# Tuning a nanobody against a Chlorobium TusA family protein

This site presents a binder with two kinds of chemistry at once. Hydrophobic side chains on a helix and neighbouring strands favor burial, while the arginines and lysines among them need water or a polar partner. A binder has to cover the first without stranding the second.

The target is a TusA family sulfurtransferase from Chlorobium: MKTLRRLFLANHDIAYTLDVQGISCPANAVRVKAAVGELKDGELLEVLVDEGEAVLRVARTLKDSGYRIVKVEPREQGLSVIVSKK

The starting design is a 122-residue nanobody (VHH): QVQLVESGGGLVQAGGSLRLSCAASGLSFSISTMGWFRQAPGKEREFVAAIDMLDDTKYADSVKGRFTISRDNSKNTQYLQMNSLKPEDTAVYYCAAVNYAREMTLGTVDYWGQGTQVTVSS

The predicted pose of the binder on its target:
């Protein structure tokens, strides 16, 4: 069975992609929280974020704020975090 | 190819301690949820402990306060420190891994280790 990512290769459910790579904590998490606040039901946000402290801060902020992390995948550089409102 | 290799099992007297290790390869360890299940003879495999990429932990009620799960991303290895062991902890312990986005349950685990025997004598 193909992964969910492969079923959505065009990423047609993603409303926004926000790139916070190179932005230090906590500014990266503040930008992510503002972006998810604009999500409507059924929309997805893709966050591009550095590995290490950055992804941990972003993921913690999303979890504590009640947003659902749908997927975390490695990229050539950094990570892709897919977020839904839930 | 994903491999999960357990070590550290053995025979220990009640009240004793053991530390299990699980070295992982072939998966994105730092963004996985790692955990342990156990299976005693004649019983179903049951959840013991899990640790996710945020270091949030979950434990079965029967082991809370006695077992501690941890991980070291630099070694792609997770650990289970088992203290105050009881004869009812006797089981084969299995390393398990699942994508962070899913809760670790018997039905959601993506990869299993081969198991390591823990025997607690009275």
């Amino acid at each position: 069975m193909k992964t969910l990512r492969r079923l959505f290769l065009a990423n047609h459910d993603i409303a926004y992609t926000l790139d916070v790579q190179g932005i230090s904590c906590p500014a990266n998490a503040v930008r992510v929280k503002a972006a998810v606040g604009e999500l409507k039901d059924g929309e997805l946000l893709e966050v591009l974020v550095d590995e290490g402290e950055a992804v941990l801060r972003v993921a913690r902020t999303l979890k504590d704020s009640g947003y659902r992390i749908v997927k975390v995948e490695p990229r050539e550089q950094g990570l892709s975090v897919i977020v839904s409102k839930k | 190819q994903v491999q999960l290799v357990e070590s550290g099992g053995g025979l220990v007297q009640a009240g004793g301690s053991l530390r299990l290790s699980c070295a992982a390869s072939g998966l994105s360890f730092s963004i996985s949820t790692m955990g342990w299940f156990r299976q005693a003879p004649g019983k179903e495999r049951e959840f013991v402990a899990a640790i996710d990429m945020l270091d949030d932990t979950k434990y079965a009620d029967s082991v809370k306060g006695r077992f501690t799960i941890s991980r070291d991303n630099s070694k792609n290895t997770q650990y289970l420190q088992m203290n105050s062991l009881k004869p009812e902890d006797t089981a084969v312990y299995y390393c398990a891994a699942v994508n962070y986005a899913r809760e670790m349950t018997l039905g959601t685990v993506d990869y299993w280790g081969q198991g390591t025997q823990v025997t607690v004598s009275s």

All structures and outcomes here come from computational prediction, and none has been confirmed by experiment. Numbering runs sequentially along each chain, without an antibody scheme. Each candidate is built on and compared with the parent, the best design at that point. Mutations are always in the binder.

## I31N+D52A+L54Q+D56N

In CDR1, I31 rests on target V72 and L79. In CDR2, L54 lies against target L56, A59, R60 and K63, D52 forms a salt bridge with K63, and D56 pairs with both R60 and K63.

Checked in silico, this looks like a major downgrade, with no reliable pose. Losing two acids and two hydrophobic side chains probably removes too much of the interface, though their shares cannot be separated.

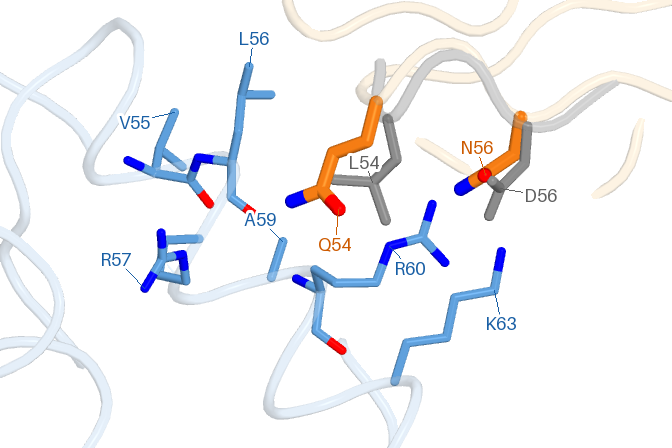
L54Q and D56N overlaid on the parent's pose by target L56, R60 and K63, with old side chains gray, new ones orange and target residues blue. These views use one predicted model apiece and draw its polar contacts as dashes; the text counts only contacts that most of the models share.

## S28V+M53I+L54V+A101M

S28 grazes target P74, M53 packs against V72, L54 covers the helix around L56, and A101 in CDR3 just reaches I69.

As for this candidate, predicted binding ends up far worse, and the model cannot place it confidently. Every new residue is hydrophobic, so shape may matter: isoleucine and valine branch near the backbone and reach less far than methionine and leucine.

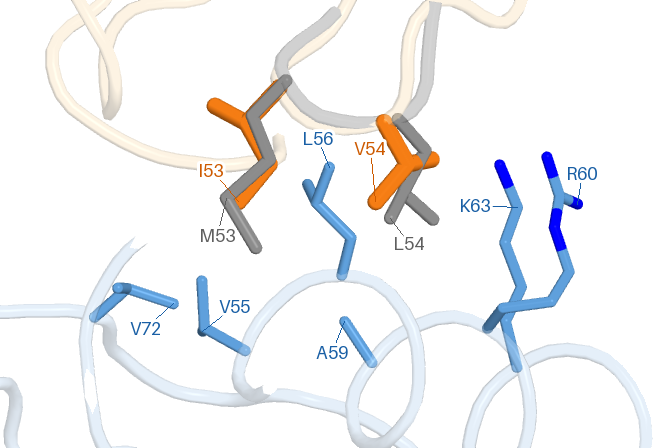
L54V and M53I overlaid on the parent's pose near target L56, R60 and V72.

## D56P

D56 bridges target R60 and K63.

The computed effect of proline is strongly detrimental, leaving no dependable pose. This single mutation shows that the position matters, although proline both removes the charge and constrains the backbone, and either could be responsible.

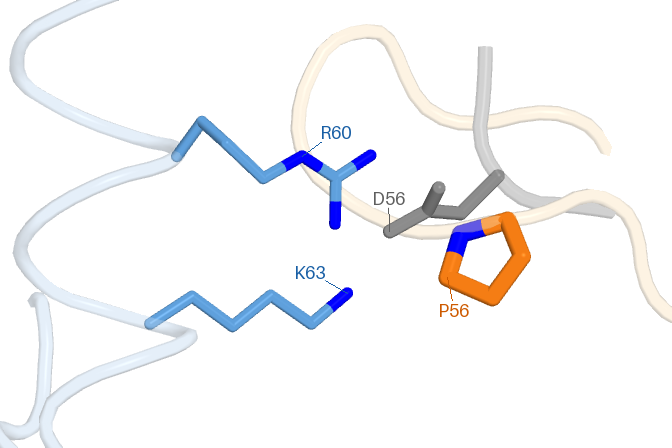
D56P overlaid on the parent's pose beside target R60 and K63.

## I31V+L54F+D56E+N99S

I31 contacts target V72 and L79, L54 and D56 face the helix bearing R60 and K63, and N99 brushes V72.

In silico, this looks like a steep downgrade, with an uncertain pose. These mutations largely preserve chemical class but alter size, suggesting that charge and hydrophobicity are insufficient without a close fit.

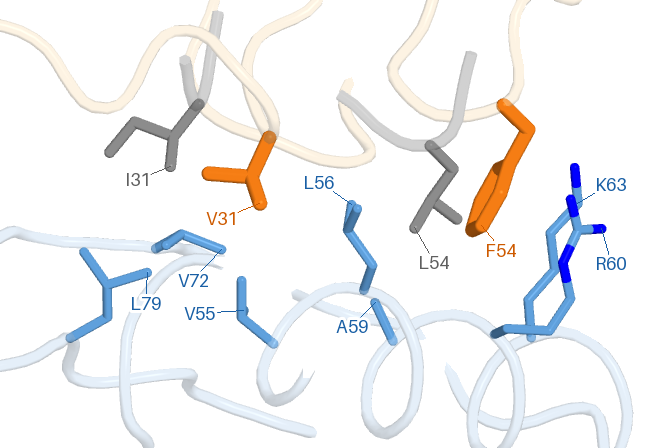
L54F and I31V with target L56, R60, V72 and L79.

## S32A+D55G+Y100T+A101L

S32 and D55 have no stable target contacts. Y100 leans on target V72, and A101 lightly touches I69.

The binder ends up with far weaker predicted binding and no trustworthy pose. Losing the tyrosine's packing or loosening CDR2 with glycine could contribute, but neither is tested alone.

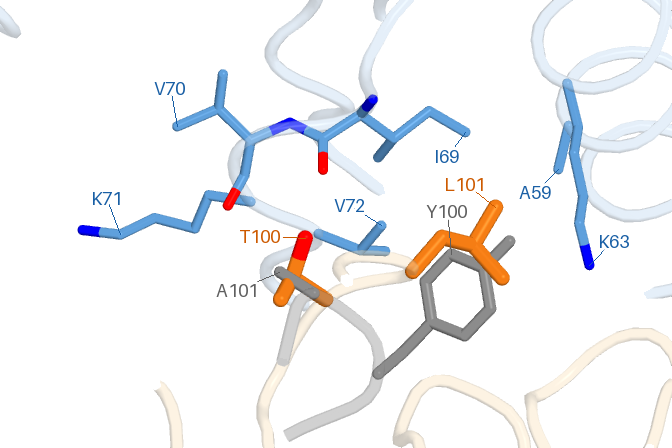
Y100T and A101L near target I69, V70 and V72.

## N99D+Y100S+A101L+R102E

All four positions lie in CDR3. N99 skims target V72, Y100 packs against it, A101 grazes I69, and R102 has no steady partner.

The predicted effect on binding is favorable, and this candidate becomes the parent. The pose shifts. S100 meets target R5 and V70, L101 packs against I69, and D99 lightly touches R5, K71 and V72. E102 lies against R5 and R68, forming a salt bridge with the latter, while the unchanged D110 now pairs with R5 and R6.

A more acidic loop plausibly suits this basic surface, but credit belongs to the set. A101L also appears in the previous candidate, so it cannot guarantee a gain.

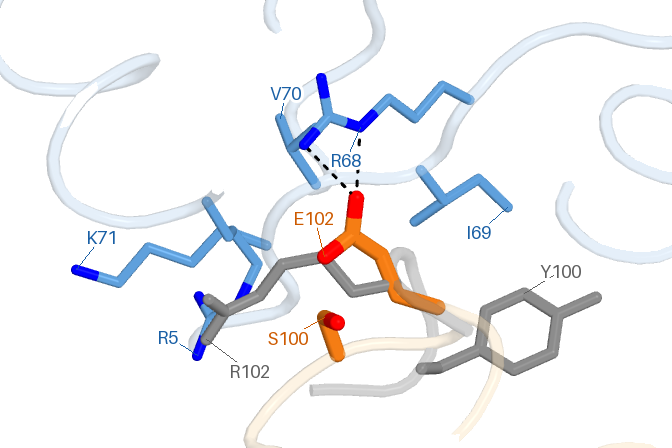
Y100S and R102E by target R5, R68 and V70, with the old binder overlaid on the new pose.

## S100V+D110Q

S100 sits against target R5 and V70, and D110 forms salt bridges with R5 and R6.

Checked computationally, the pair looks like a large downgrade. V100 keeps its neighbours and adds K71, while Q110 touches K2 and R5 but makes neither salt bridge. Lost charge pairing is a likely cause, though losing the serine hydroxyl may also count.

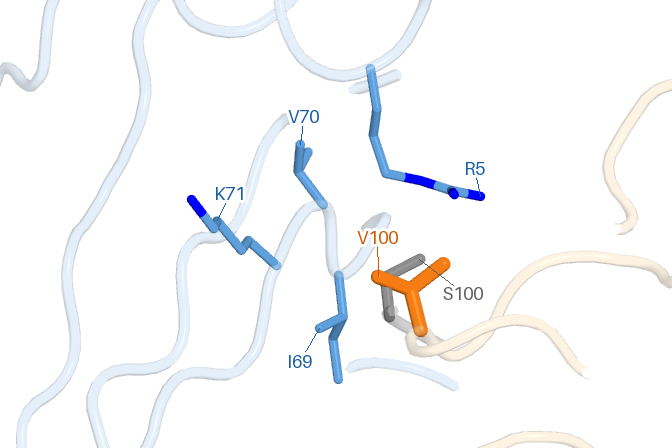
S100V with target R5, I69, V70 and K71.

## S28A+E103P

In the current pose, neither S28 in CDR1 nor E103 in CDR3 holds a steady contact.

As for this pair, the binder is predicted to bind better, and both mutations carry forward. A28 packs against target P74, and I31 adds E73. D99 and L101 gain backbone hydrogen bonds to the backbones of V72 and I69 respectively, while E102 leaves R5.

P103 stays off the target but may stiffen CDR3 in a shape that fits the strand. Alanine's methyl also suits the nonpolar ring of P74, so either mutation could be helping.

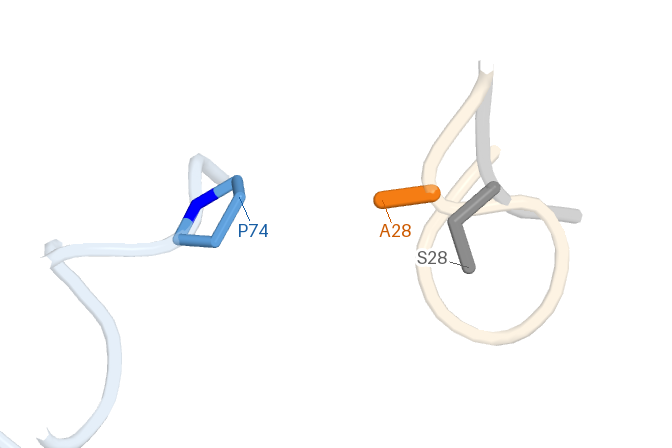
S28A beside target P74.

## D52Y+M53Q

D52 pairs with target K63, and M53 now rests on V55.

The modelled effect is severely detrimental, and no convincing pose emerges. Tyrosine trades a charge for bulk, and glutamine puts an amide where a hydrophobic side chain sat. Both are plausible costs.

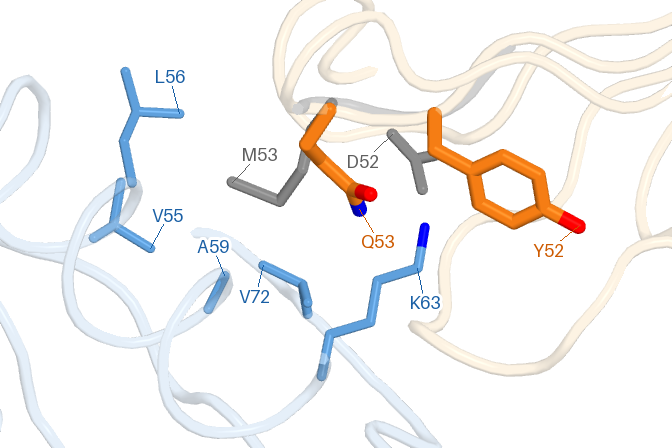
M53Q and D52Y overlaid on the parent's pose near target V55, K63 and V72.

## V98S

V98, in CDR3, presses against target R5.

In silico, serine looks like an upgrade and joins the parent. S98 only grazes R5, but D99 gains packing against K71, and S100 gains a hydrogen bond to the backbone of I69. The smaller side chain may let the loop settle against the strand, so the benefit seems to come through its neighbours.

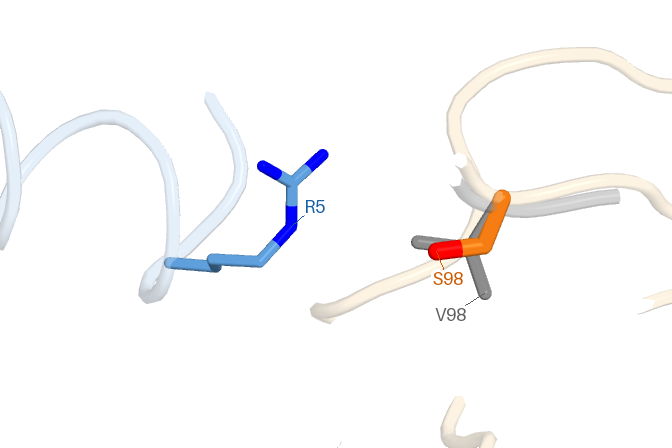
V98S beside target R5.

## K58E

K58 in CDR2 has no lasting target contact.

The binder ends up with about the same predicted affinity, and the parent stays. E58 finds no partner either, suggesting that extra negative charge does little away from the target's basic groups.

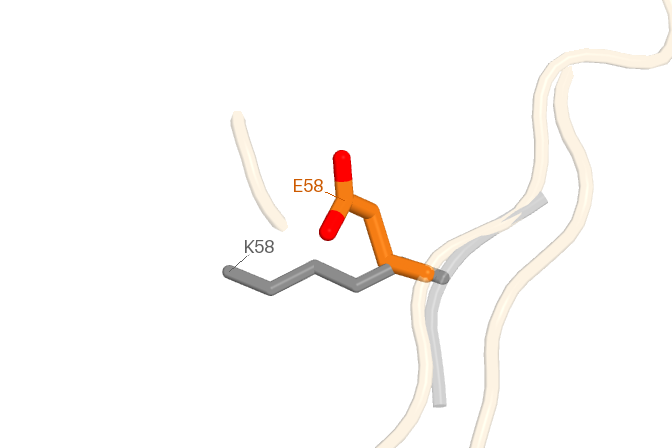
K58E, with no target residue close enough to draw.

## I31Y+S100D+L101I+G107Y

I31 contacts target V72, E73 and L79. S100 touches R5 and V70, S100 and L101 both hydrogen-bond to the I69 backbone, and G107 makes a backbone hydrogen bond with L4.

The predicted effect is strongly detrimental. D100 gains a salt bridge with R68 and I101 still packs against I69, but both hydrogen bonds to I69 disappear, as does the one between D99 and V72. Y107 loses L4, and Y31 loses E73. One new salt bridge apparently cannot repay the lost backbone pairing.

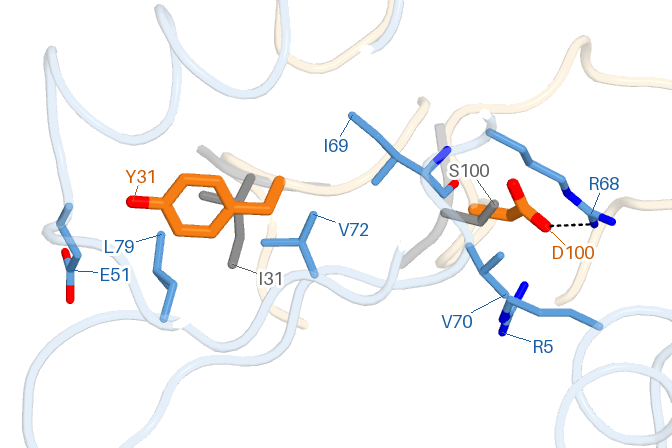
I31Y and S100D with target R68, I69, V72 and L79.

## I31Y+L54V

I31 lies on target V72, E73 and L79, and L54 on L56, A59 and R60.

Checked in silico, this looks like a downgrade. Y31 keeps L79 but swaps V72 and E73 for E51 and V55. V54 loses A59, which M53 picks up. The ring may be too large for its spot, the valine too short, or both.

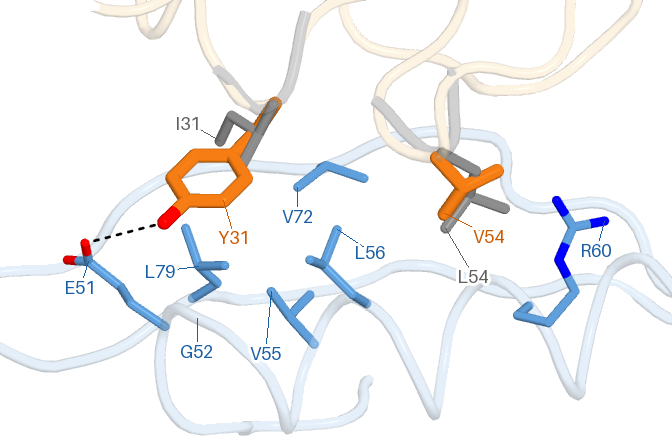
I31Y and L54V with target E51, V55, L56, R60 and L79.

## M53N+S98K+L101I+D110V

M53 packs against target V55 and V72, S98 brushes R5, L101 both packs and hydrogen-bonds with I69, and D110 bridges R5 and R6.

As for this set, computed binding ends up far worse, without a credible pose. Adding lysine and removing aspartate near the arginines probably hurts, as may placing asparagine between two valines.

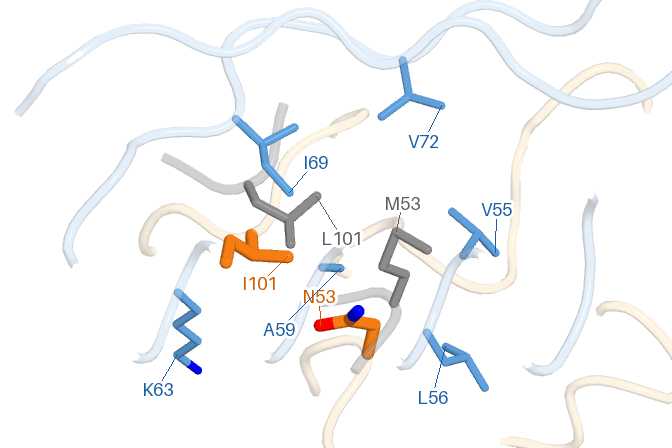
L101I and M53N near target V55, I69 and V72.

## S32Y

S32 in CDR1 makes no persistent contact.

The predicted effect of tyrosine is neutral, and it is not kept. Y32 also stays clear of the target, so its ring seems to add no useful packing.

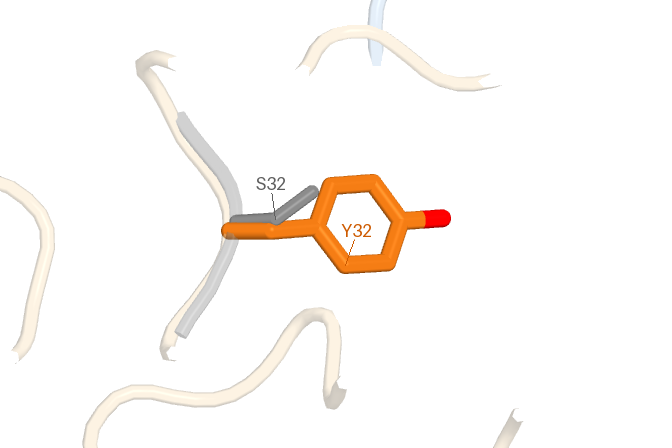
S32Y, with no target residue within drawing range.

## D55R

D55 sits between L54 and D56 but has no steady target partner.

In silico, arginine looks like a wash, and the parent stands. R55 makes no stable contact either, which probably explains why reversing this charge is tolerated.

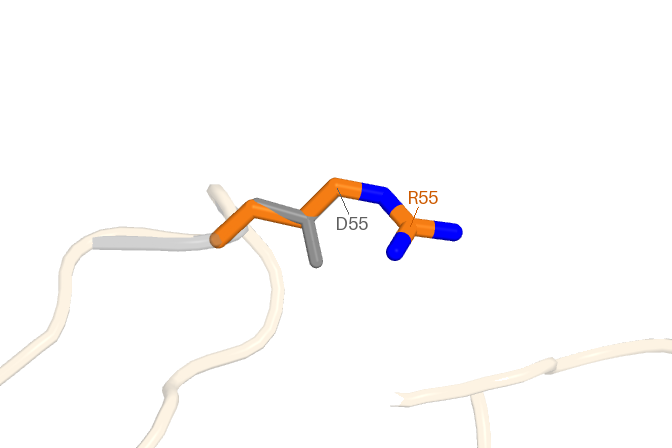
D55R, with no target residue near enough to show.

## L54I+D56K

L54 covers target L56, A59 and R60, while D56 pairs with R60 and K63.

The binder ends up far weaker in the prediction, with no reliable placement. Lysine would face two positive groups, making repulsion likely, though isoleucine's branching may contribute.

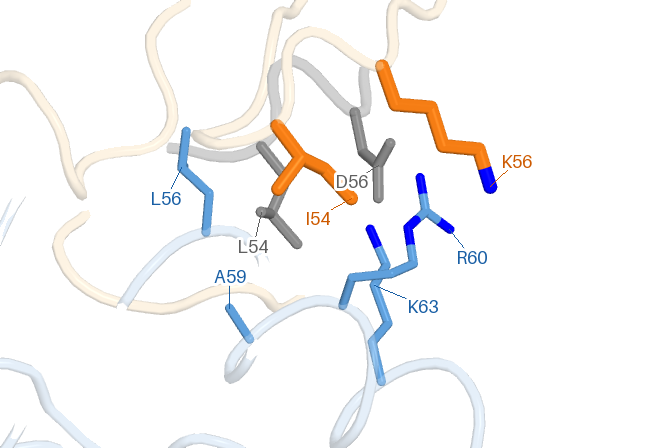
L54I and D56K overlaid on the parent's pose by target L56, A59, R60 and K63.

## S98G

S98 makes only glancing contact with target R5.

The computed effect of glycine is neutral, so serine stays. G98 has no steady contact, and S100 loses its packing against R5. Since glycine does about as well as serine, small size seems more important here than the hydroxyl.

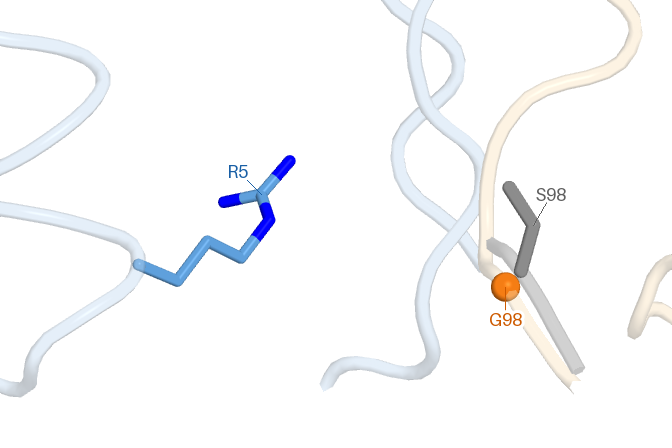
S98G near target R5.

## What the predictions favor

The best design carries S28A+V98S+N99D+Y100S+A101L+R102E+E103P. It is predicted to bind far better than the start, with a confidently modelled interface.

Its sequence is: QVQLVESGGGLVQAGGSLRLSCAASGLAFSISTMGWFRQAPGKEREFVAAIDMLDDTKYADSVKGRFTISRDNSKNTQYLQMNSLKPEDTAVYYCAASDSLEPMTLGTVDYWGQGTQVTVSS

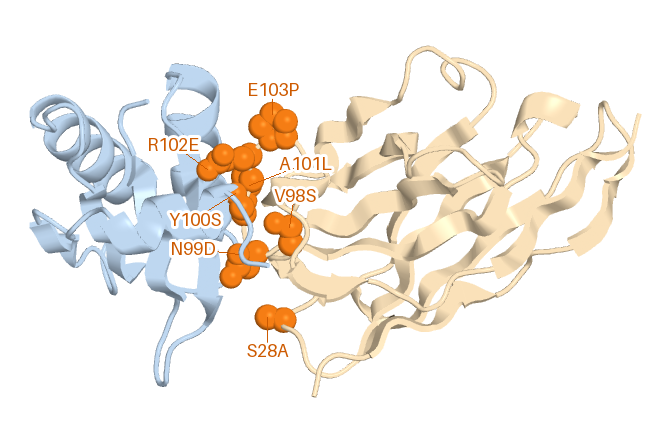
The final complex, with the target pale blue, the binder pale orange and side chains that differ from the start as orange spheres.

The predictions favor acids placed directly against the target's basic groups. Binder D52 pairs with K63, D56 with R60 and K63, D99 with R5, E102 with R68, and D110 with R5 and R6. Charge reversals at the noncontacting binder positions 55 and 58 change little.

They also favor medium-sized hydrophobic side chains: binder I31 on V72 and L79, M53 on V55 and V72, L54 on L56 and A59, and L101 on I69. The smaller A28 meets P74.

CDR3 supplies hydrogen bonds to the target's backbone, from binder D99 to V72, S100 and L101 to I69, and G107 to L4. Small residues at 98 and 100, and possibly proline at 103, appear to support that arrangement.

The changes to avoid are proline at binder position 56, loss or reversal of the paired acids, polar or resized replacements at 31, 53 and 54, and bulk at 107. Apart from D56P, these warnings rest on combined mutations, so they are less certain for any single position.